# Fitting a nanobody to a helix and a strand

How does a protein grip a surface where small hydrophobic side chains lie among acidic ones? That was the problem posed by the Halobacterial output domain-containing protein from Haloarculaceae, whose sequence here may be a single domain. The site combined an alanine-rich helix, a neighbouring strand and aspartate-bearing loops.

Target sequence: MHTAPDASSTTPDLSTTLEKTDSVAETVVRAVAAVEDDPIEALPPLTTAVDPDALAALFGSETVGHVSFTYYGHTVVVSSSDDIAVY

Starting nanobody: QVQLQESGGGLVQAGGSLRLSCTYSGQTSSIKRMGWFRQAPGKERETVATIILRVGLTQYADAVKGRFTISRDNAKDTVYLEMNSLKPEDTAVYYCASSSSISERGPYDNWGQGTQVTVSS

The two are predicted to dock like this:
Amino acid sequence: MHTAPDASSTTPDLSTTLEKTDSVAETVVRAVAAVEDDPIEALPPLTTAVDPDALAALFGSETVGHVSFTYYGHTVVVSSSDDIAVY
Amino acid sequence: QVQLQESGGGLVQAGGSLRLSCTYSGQTSSIKRMGWFRQAPGKERETVATIILRVGLTQYADAVKGRFTISRDNAKDTVYLEMNSLKPEDTAVYYCASSSSISERGPYDNWGQGTQVTVSS
């Protein structure tokens, strides 16, 4: 019996940094659209996948944290360090 | 094959502005990400800004955040770098590059010849 880490499950398809002037929601949507090679308009509203208040709370806190959710078939991780990863 | 041509470099006073252009041609359907890079004498080439063409997702080096803006005009097959509040430390040869990967780290397969930007104090 073999158990090995799956590199695709531990390495994101896209990793990006949130820019100070950018919307978190817009950045997530663009990142997932890029991974799918789809136009942005093909994606459902982000509010179908995550509470916008949870995302806002991540950046209004002094504590280190992250929010993880499923959007358009991808696991998305947004961290208080301004990193966004799409798996 | 993809060809890249930069323009818009020059001499500018500190605090001034310049806009660089990069026109791409050839097999452009293979391009996913474009970037601006710079190299000052005696220094390693560094990333300045990148953009994923299809979706407009951008990234910037910390040293240029808030001062530089990368953008694209798909109708003109052109990517721009708007540089504001220029500092003498921004003096470098600026290169445009393209990648067939959505990864910021590339590889960047095609490079322009570079355009000189000189910021005087």
């Amino acid at each position: 019996m073999h158990t090995a880490p799956d590199a695709s499950s531990t390495t994101p398809d896209l990793s990006t940094t949130l820019e100070k002037t950018d919307s978190v929601a817009e950045t997530v949507v663009r990142a997932v659209a890029a991974v799918e090679d789809d136009p942005i308009e093909a994606l459902p509203p982000l509010t179908t996948a995550v509470d916008p208040d949870a995302l806002a709370a991540l950046f209004g806190s002094e504590t280190v944290g992250h929010v993880s959710f499923t959007y358009y078939g991808h696991t998305v991780v947004v961290s208080s360090s301004d990193d966004i990863a799409v798996y | 094959q993809v060809q890249l041509q930069e323009s818009g470099g020059g001499l500018v006073q500190a605090g001034g502005s310049l806009r660089l252009s990069c026109t791409y041609s050839g097999q452009t359907s293979s391009i996913k990400r474009m970037g601006w890079f710079r190299q000052a004498p005696g220094k390693e080439r560094e990333t300045v800004a990148t953009i994923i063409l299809r979706v407009g997702l951008t990234q910037y080096a910390d040293a240029v955040k808030g001062r530089f803006t990368i953008s694209r005009d798909n109708a003109k097959d052109t990517v721009y770098l708007e540089m504001n509040s220029l500092k003498p430390e921004d003096t470098a040869v600026y290169y445009c590059a393209s990648s067939s990967s959505i990864s910021e780290r590339g590889p960047y397969d095609n490079w322009g010849q570079g355009t000189q930007v000189t910021v005087s104090s």

All structures and binding effects described here were inferred by computation, and none was observed experimentally. Residues are numbered sequentially along each chain, without an antibody numbering scheme.

At the start, the binder's CDR2 loop lay across the target's helix and reached the strand, while CDR3 residue Ile102 touched the target's Leu14 and Val35. Each mutant was made from the best design so far and compared with it.

## Gly56 to Phe

Changing Gly56 to Phe in CDR2 made predicted affinity far lower. Glycine had only grazed the target's Arg30, and the mutant had no reliable docked position. The loop may have needed glycine's flexibility or lacked room for a ring.

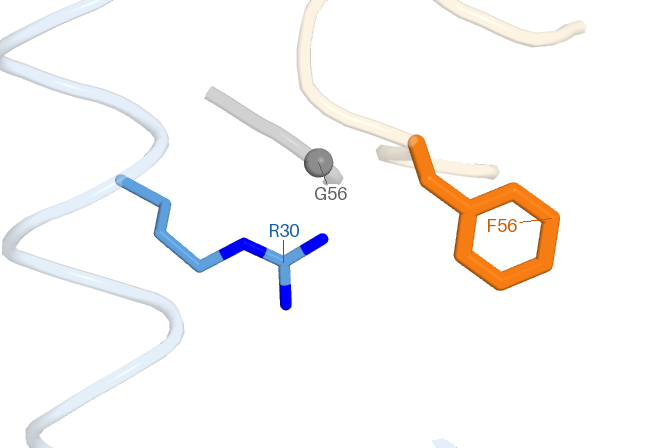
Gly56 to Phe beside Arg30, with the old side chain gray, the new one orange and target residues blue. In every panel, a dashed line is a polar contact in that particular model; the description keeps to bonds found in a majority of the models.

## Arg54 to Lys, Leu57 to Phe

This CDR2 mutant was predicted to bind much more weakly. Arg54 had formed a salt bridge with the target's Asp37, and Leu57 had nestled against its Thr16, Arg30 and Ala31. No dependable complex emerged. Since lysine kept the charge, the bulkier phenylalanine was a plausible but unproven cause.

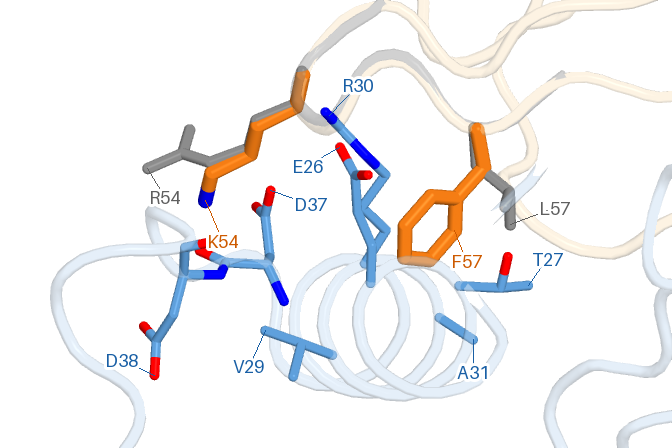
Arg54 to Lys and Leu57 to Phe, overlaid on the earlier pose near target Arg30, Ala31, Asp37 and Asp38.

## Arg33 to Glu, Ile52 to Arg, Leu57 to Met

Predicted binding fell sharply with these mutations, and placement became uncertain. The binder's Arg33, in CDR1, had brushed the target's Leu14, while Ile52 had rested on its Ala34. Reversing one charge, adding another and reshaping position 57 could each have hurt.

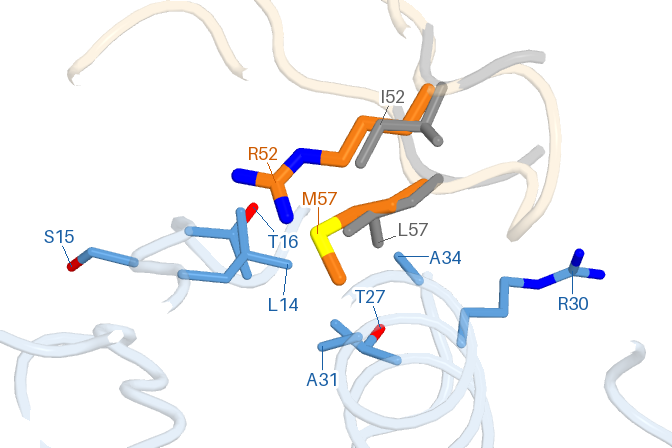
Ile52 to Arg and Leu57 to Met, overlaid on the earlier pose near target Leu14, Thr16 and Ala34.

## Gln59 to Tyr

With Gln59 changed to Tyr, predicted binding was essentially unchanged. Glutamine's hydrogen bond to the target's Thr16 gave way to ring packing against Ser15 and Thr16. The binder shifted, gaining strand hydrogen bonds through Thr58 but losing some helix contacts and its Lys32 salt bridge to the target's Asp37. These changes apparently cancelled, and the starting design stayed.

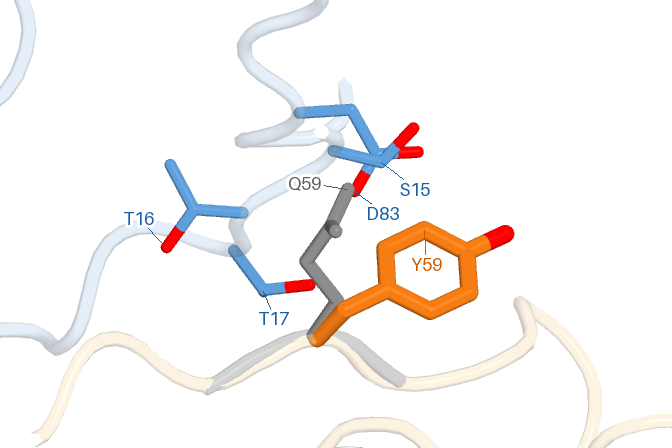
Gln59 to Tyr near target Ser15, Thr16 and Thr17, with the old binder overlaid on the new pose.

## Ile52 to Thr, Leu57 to Val, Thr58 to Asp

The mutant scored far below the starting design in predicted binding and could not be placed reliably. Two hydrophobic side chains facing the helix had shrunk, and an acid now sat where Thr58 had approached the target's Glu19. Either lost packing or repulsion might have been responsible.

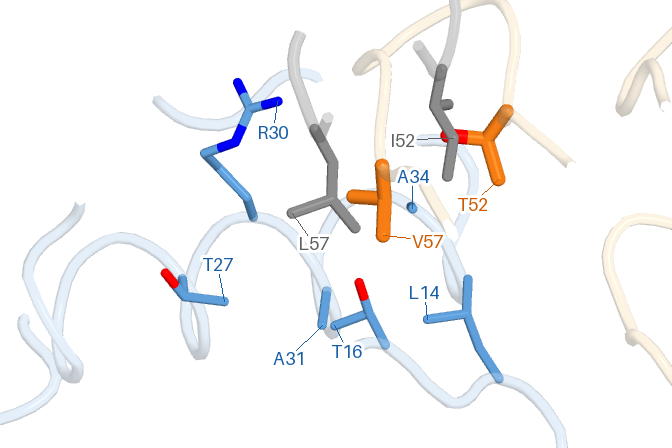
Ile52 to Thr and Leu57 to Val near target Thr16, Arg30, Ala31 and Ala34.

## Arg54 to His, Val55 to Tyr, Ile102 to Val

Predicted affinity was higher, and all three mutations were carried forward. His54 gave up the salt bridge to the target's Asp37, and Val102 made lighter contact than isoleucine had. Like valine, Tyr55 covered the target's Arg30, Ala33 and Ala34, but it also hydrogen-bonded to the backbone of Ala33 and Asp38. Meanwhile, the binder's Leu57 reached target Leu14, and Thr58 paired with the strand.

A ring with a hydroxyl seems suited to a helix end, where small side chains leave backbone accessible, although tyrosine's contribution was not isolated.

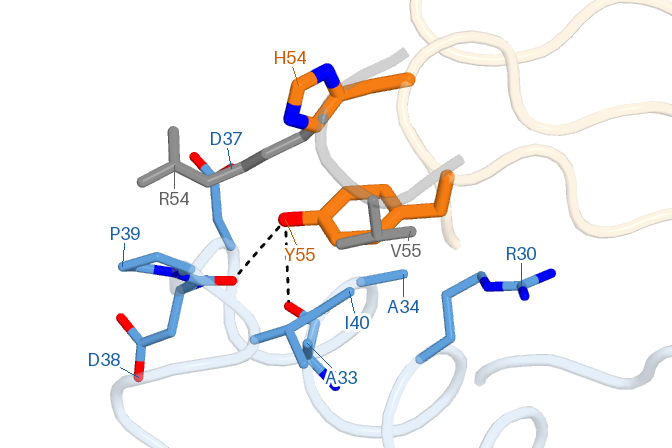
Arg54 to His and Val55 to Tyr near target Arg30, Ala33, Ala34, Asp37 and Asp38.

## Leu57 to His, Gln59 to Thr

Here predicted binding was greatly reduced, with no trustworthy pose. Leu57 had bridged the target's strand and helix, and Gln59 had touched its Ser15. A polar ring may have fitted leucine's largely hydrophobic seat poorly.

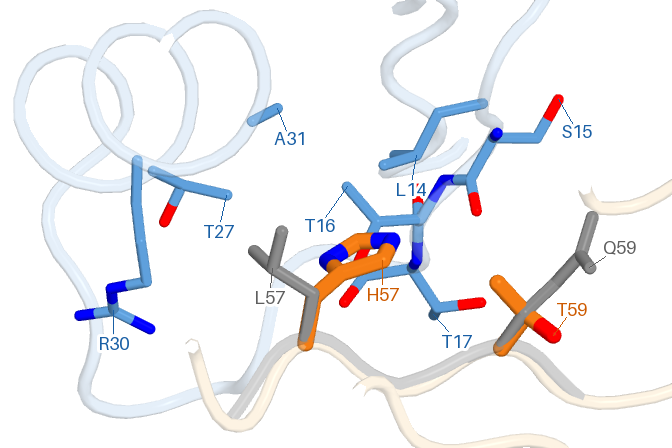
Leu57 to His and Gln59 to Thr, overlaid on the earlier pose near target Leu14, Ser15, Thr16 and Ala31.

## Gly56 to Thr, Glu104 to Tyr

This pair was predicted to bind far more weakly and gave no convincing complex. Glu104, in CDR3, had lain along target residues Pro12 to Ser15, hydrogen-bonding to both the side chain and backbone of Ser15. Tyrosine probably could not copy that arrangement, but losing Gly56 had already proved costly by itself.

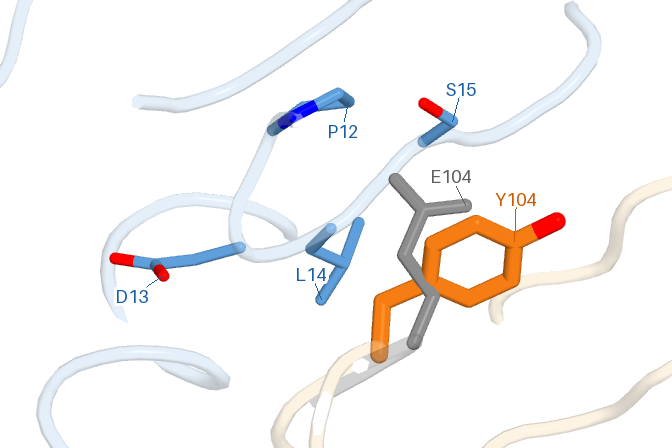
Glu104 to Tyr near target Pro12, Asp13, Leu14 and Ser15.

## Tyr55 to Val, Glu104 to Asp

Predicted affinity was much lower for this mutant. Val55 still touched the target's helix but lost tyrosine's hydrogen bonds to the Ala33 and Asp38 backbone. Asp104 retained only a hydrogen bond to the target's Ser15, and Thr58 lost its backbone pairing with target Thr17. The grip appeared to loosen on both helix and strand.

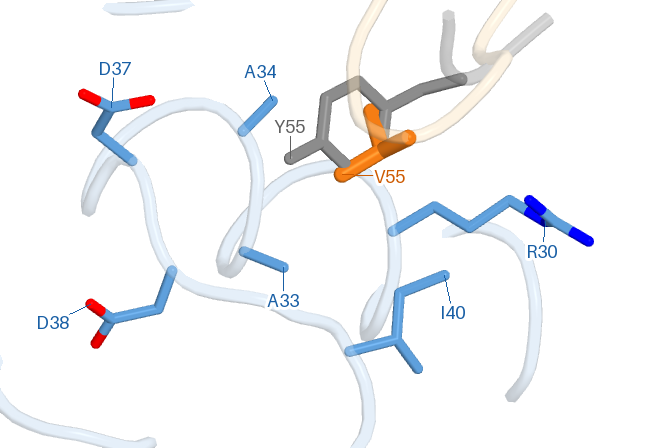
Tyr55 to Val near target Arg30, Ala33, Ala34 and Asp38.

## Tyr55 to Ile, Glu104 to Val

The mutant scored far below the best design so far in modelled binding, and its position was unresolved. Neither new side chain could form hydrogen bonds, which presumably cost the polar links to the target's helix end and Ser15.

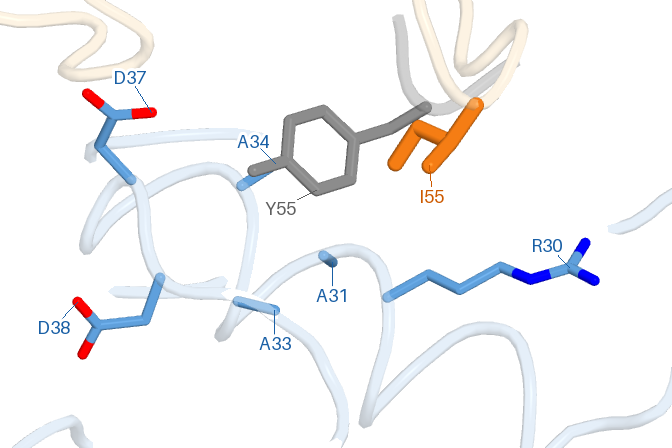
Tyr55 to Ile near target Arg30, Ala33, Ala34 and Asp38.

## Tyr55 to Gly, Leu57 to Val, Ser103 to Glu

These mutations greatly reduced predicted binding and left no credible pose. They stripped away much of CDR2's packing surface. Ser103 had hydrogen-bonded to the backbone of the target's Asp13, so glutamate may also have brought like charges together.

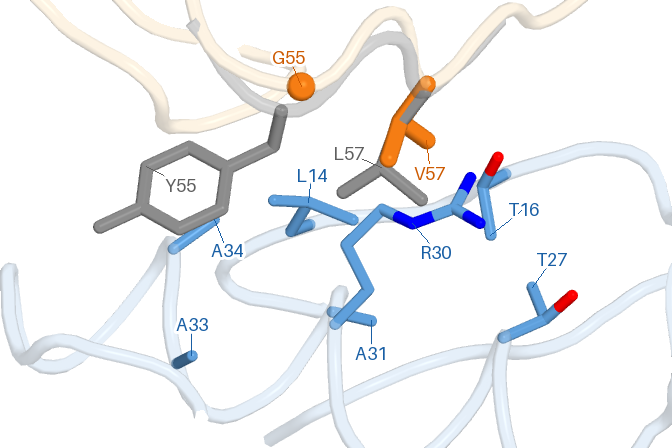
Tyr55 to Gly and Leu57 to Val, overlaid on the earlier pose near target Leu14, Arg30, Ala31 and Ala34.

## Leu57 to Val

On its own, Leu57 to Val lowered predicted affinity. Valine still met the target's Leu14, Thr16 and Arg30 but no longer reached Ala31, and contacts gained elsewhere did not compensate. Leucine's extra length apparently mattered.

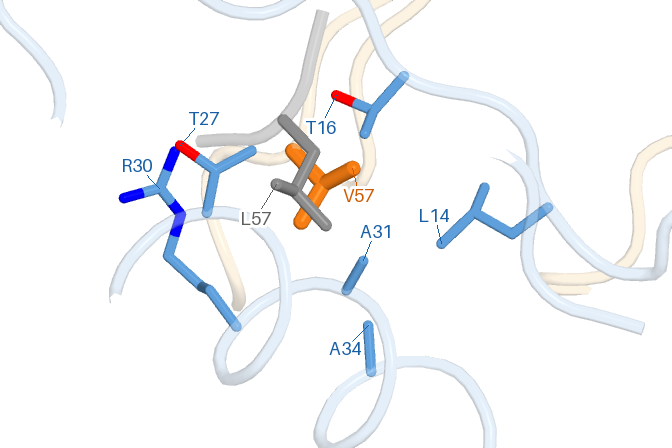
Leu57 to Val near target Leu14, Thr16, Arg30 and Ala31.

## Ile52 to Val, Tyr55 to Ile

This mutant was predicted to bind much more weakly, with no dependable placement. Ile52 had been resting on the target's Leu14, which valine might not reach, and isoleucine at 55 lacked tyrosine's ring and hydroxyl. Their effects could not be separated.

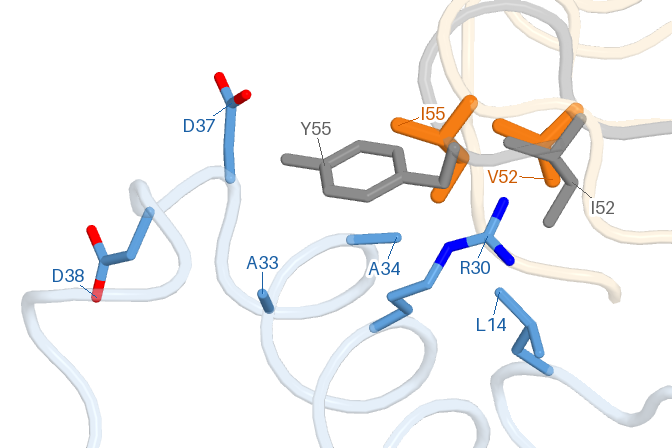
Ile52 to Val and Tyr55 to Ile near target Leu14, Ala33, Ala34 and Asp38.

## Thr58 to Val, Glu104 to Asp

Predicted binding improved, and both mutations were kept. Val58 preserved the backbone hydrogen bonds to the target's Thr16 and Thr17, while packing against Glu19 where threonine had hydrogen-bonded. Asp104 lost touch with the target's Pro12 but kept the hydrogen bonds to Asp13 and Ser15.

These contacts did not clearly explain the gain. Aspartate was evidently tolerable here, which suggests that losing Tyr55 contributed to the earlier drop with Asp104.

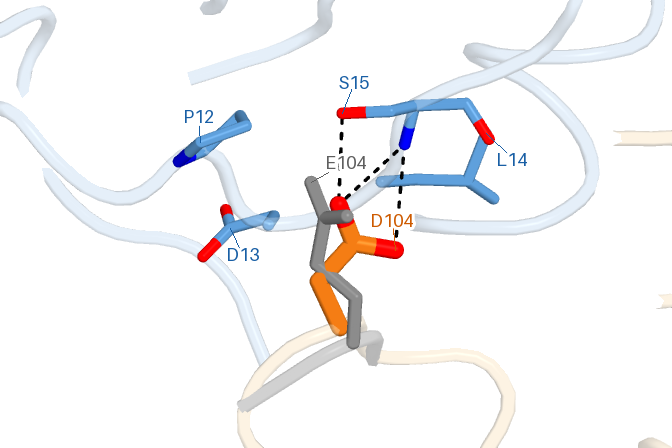
Glu104 to Asp near target Pro12, Asp13, Leu14 and Ser15.

## Ser103 to Phe

With Ser103 changed to Phe, the binder was predicted to bind more tightly, and this became the best design so far. Serine's hydrogen bond to the target's Asp13 backbone was replaced by packing against Asp13 and Val35. The binder's Arg105 lost contact with target Thr11, but covering hydrophobic surface apparently outweighed these losses.

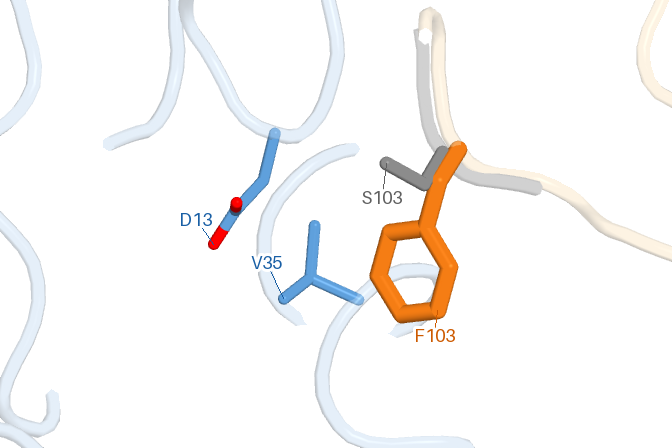
Ser103 to Phe near target Asp13 and Val35.

## Val102 to Phe, Asp104 to Tyr

Predicted affinity was far lower with these CDR3 mutations. Val102 had skimmed the target's Leu14 and Ala34, whereas Phe102 lay against Val35 and Asp37. The binder's Phe103 lost its own Val35 contact, and Tyr104 kept none of aspartate's hydrogen bonds. Three consecutive rings may have crowded the loop.

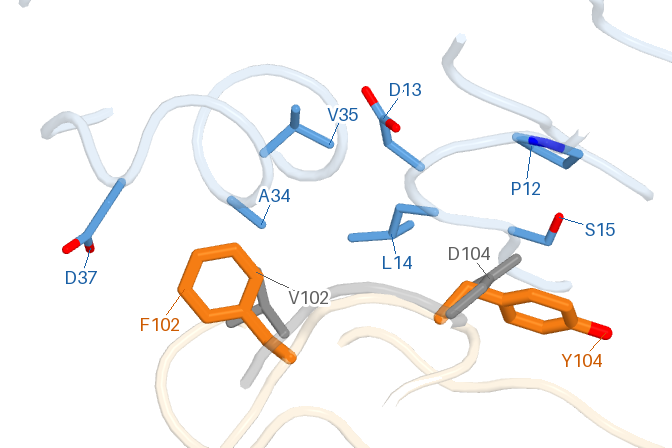
Val102 to Phe and Asp104 to Tyr near target Asp13, Ser15, Val35 and Asp37.

## Ile52 to Met, Val58 to Ile

This mutant scored below the best design so far in predicted binding. Met52 still touched the target's Leu14, and Ile58 kept the strand hydrogen bonds but lost contact with Glu19. So small a contact change only partly explained the result.

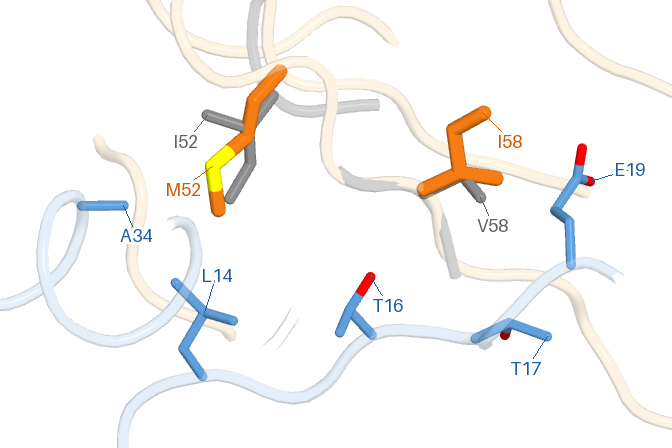
Ile52 to Met and Val58 to Ile near target Leu14, Thr16, Thr17 and Glu19.

## What this target wants from a binder

The best design overall carried His54, Tyr55, Val58, Val102, Phe103 and Asp104. Its modelled interface was confident, and its predicted affinity was far higher than at the start.

Final nanobody: QVQLQESGGGLVQAGGSLRLSCTYSGQTSSIKRMGWFRQAPGKERETVATIILHYGLVQYADAVKGRFTISRDNAKDTVYLEMNSLKPEDTAVYYCASSSSVFDRGPYDNWGQGTQVTVSS

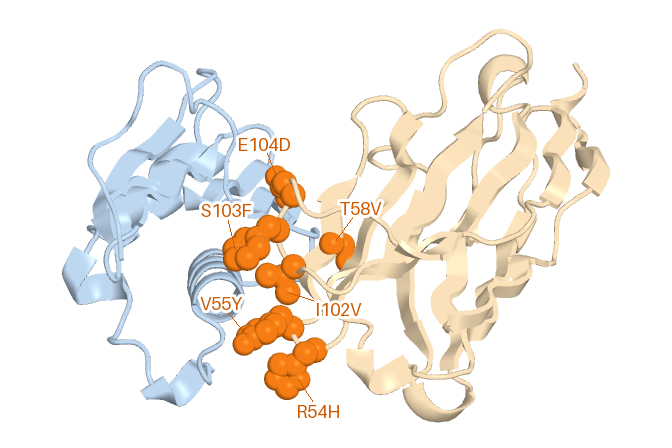
The final complex, with the target pale blue, the binder pale orange and side chains that differ from the start as orange spheres.

The predictions favored a binder that held helix and strand together. On the helix, that meant tyrosine at 55, combining packing with hydrogen bonds to target backbone, and phenylalanine at 103 against the target's Val35. Between helix and strand, they favored leucine at 57, with isoleucine at 52 on the target's Leu14. Along the strand, they favored backbone pairing through a compact residue at 58, and an acidic side chain at 104 to hydrogen-bond with the target's Ser15.

Salt bridges from the binder's Arg105 and Lys65 to the target's Asp13 and Asp83 completed the interface, whereas the original bridge from Arg54 was dispensable.

The predictions argued most directly against a bulky residue at 56 and a shorter one at 57. Mutants that removed Tyr55 or the acid at 104 also fared poorly, though always alongside other mutations.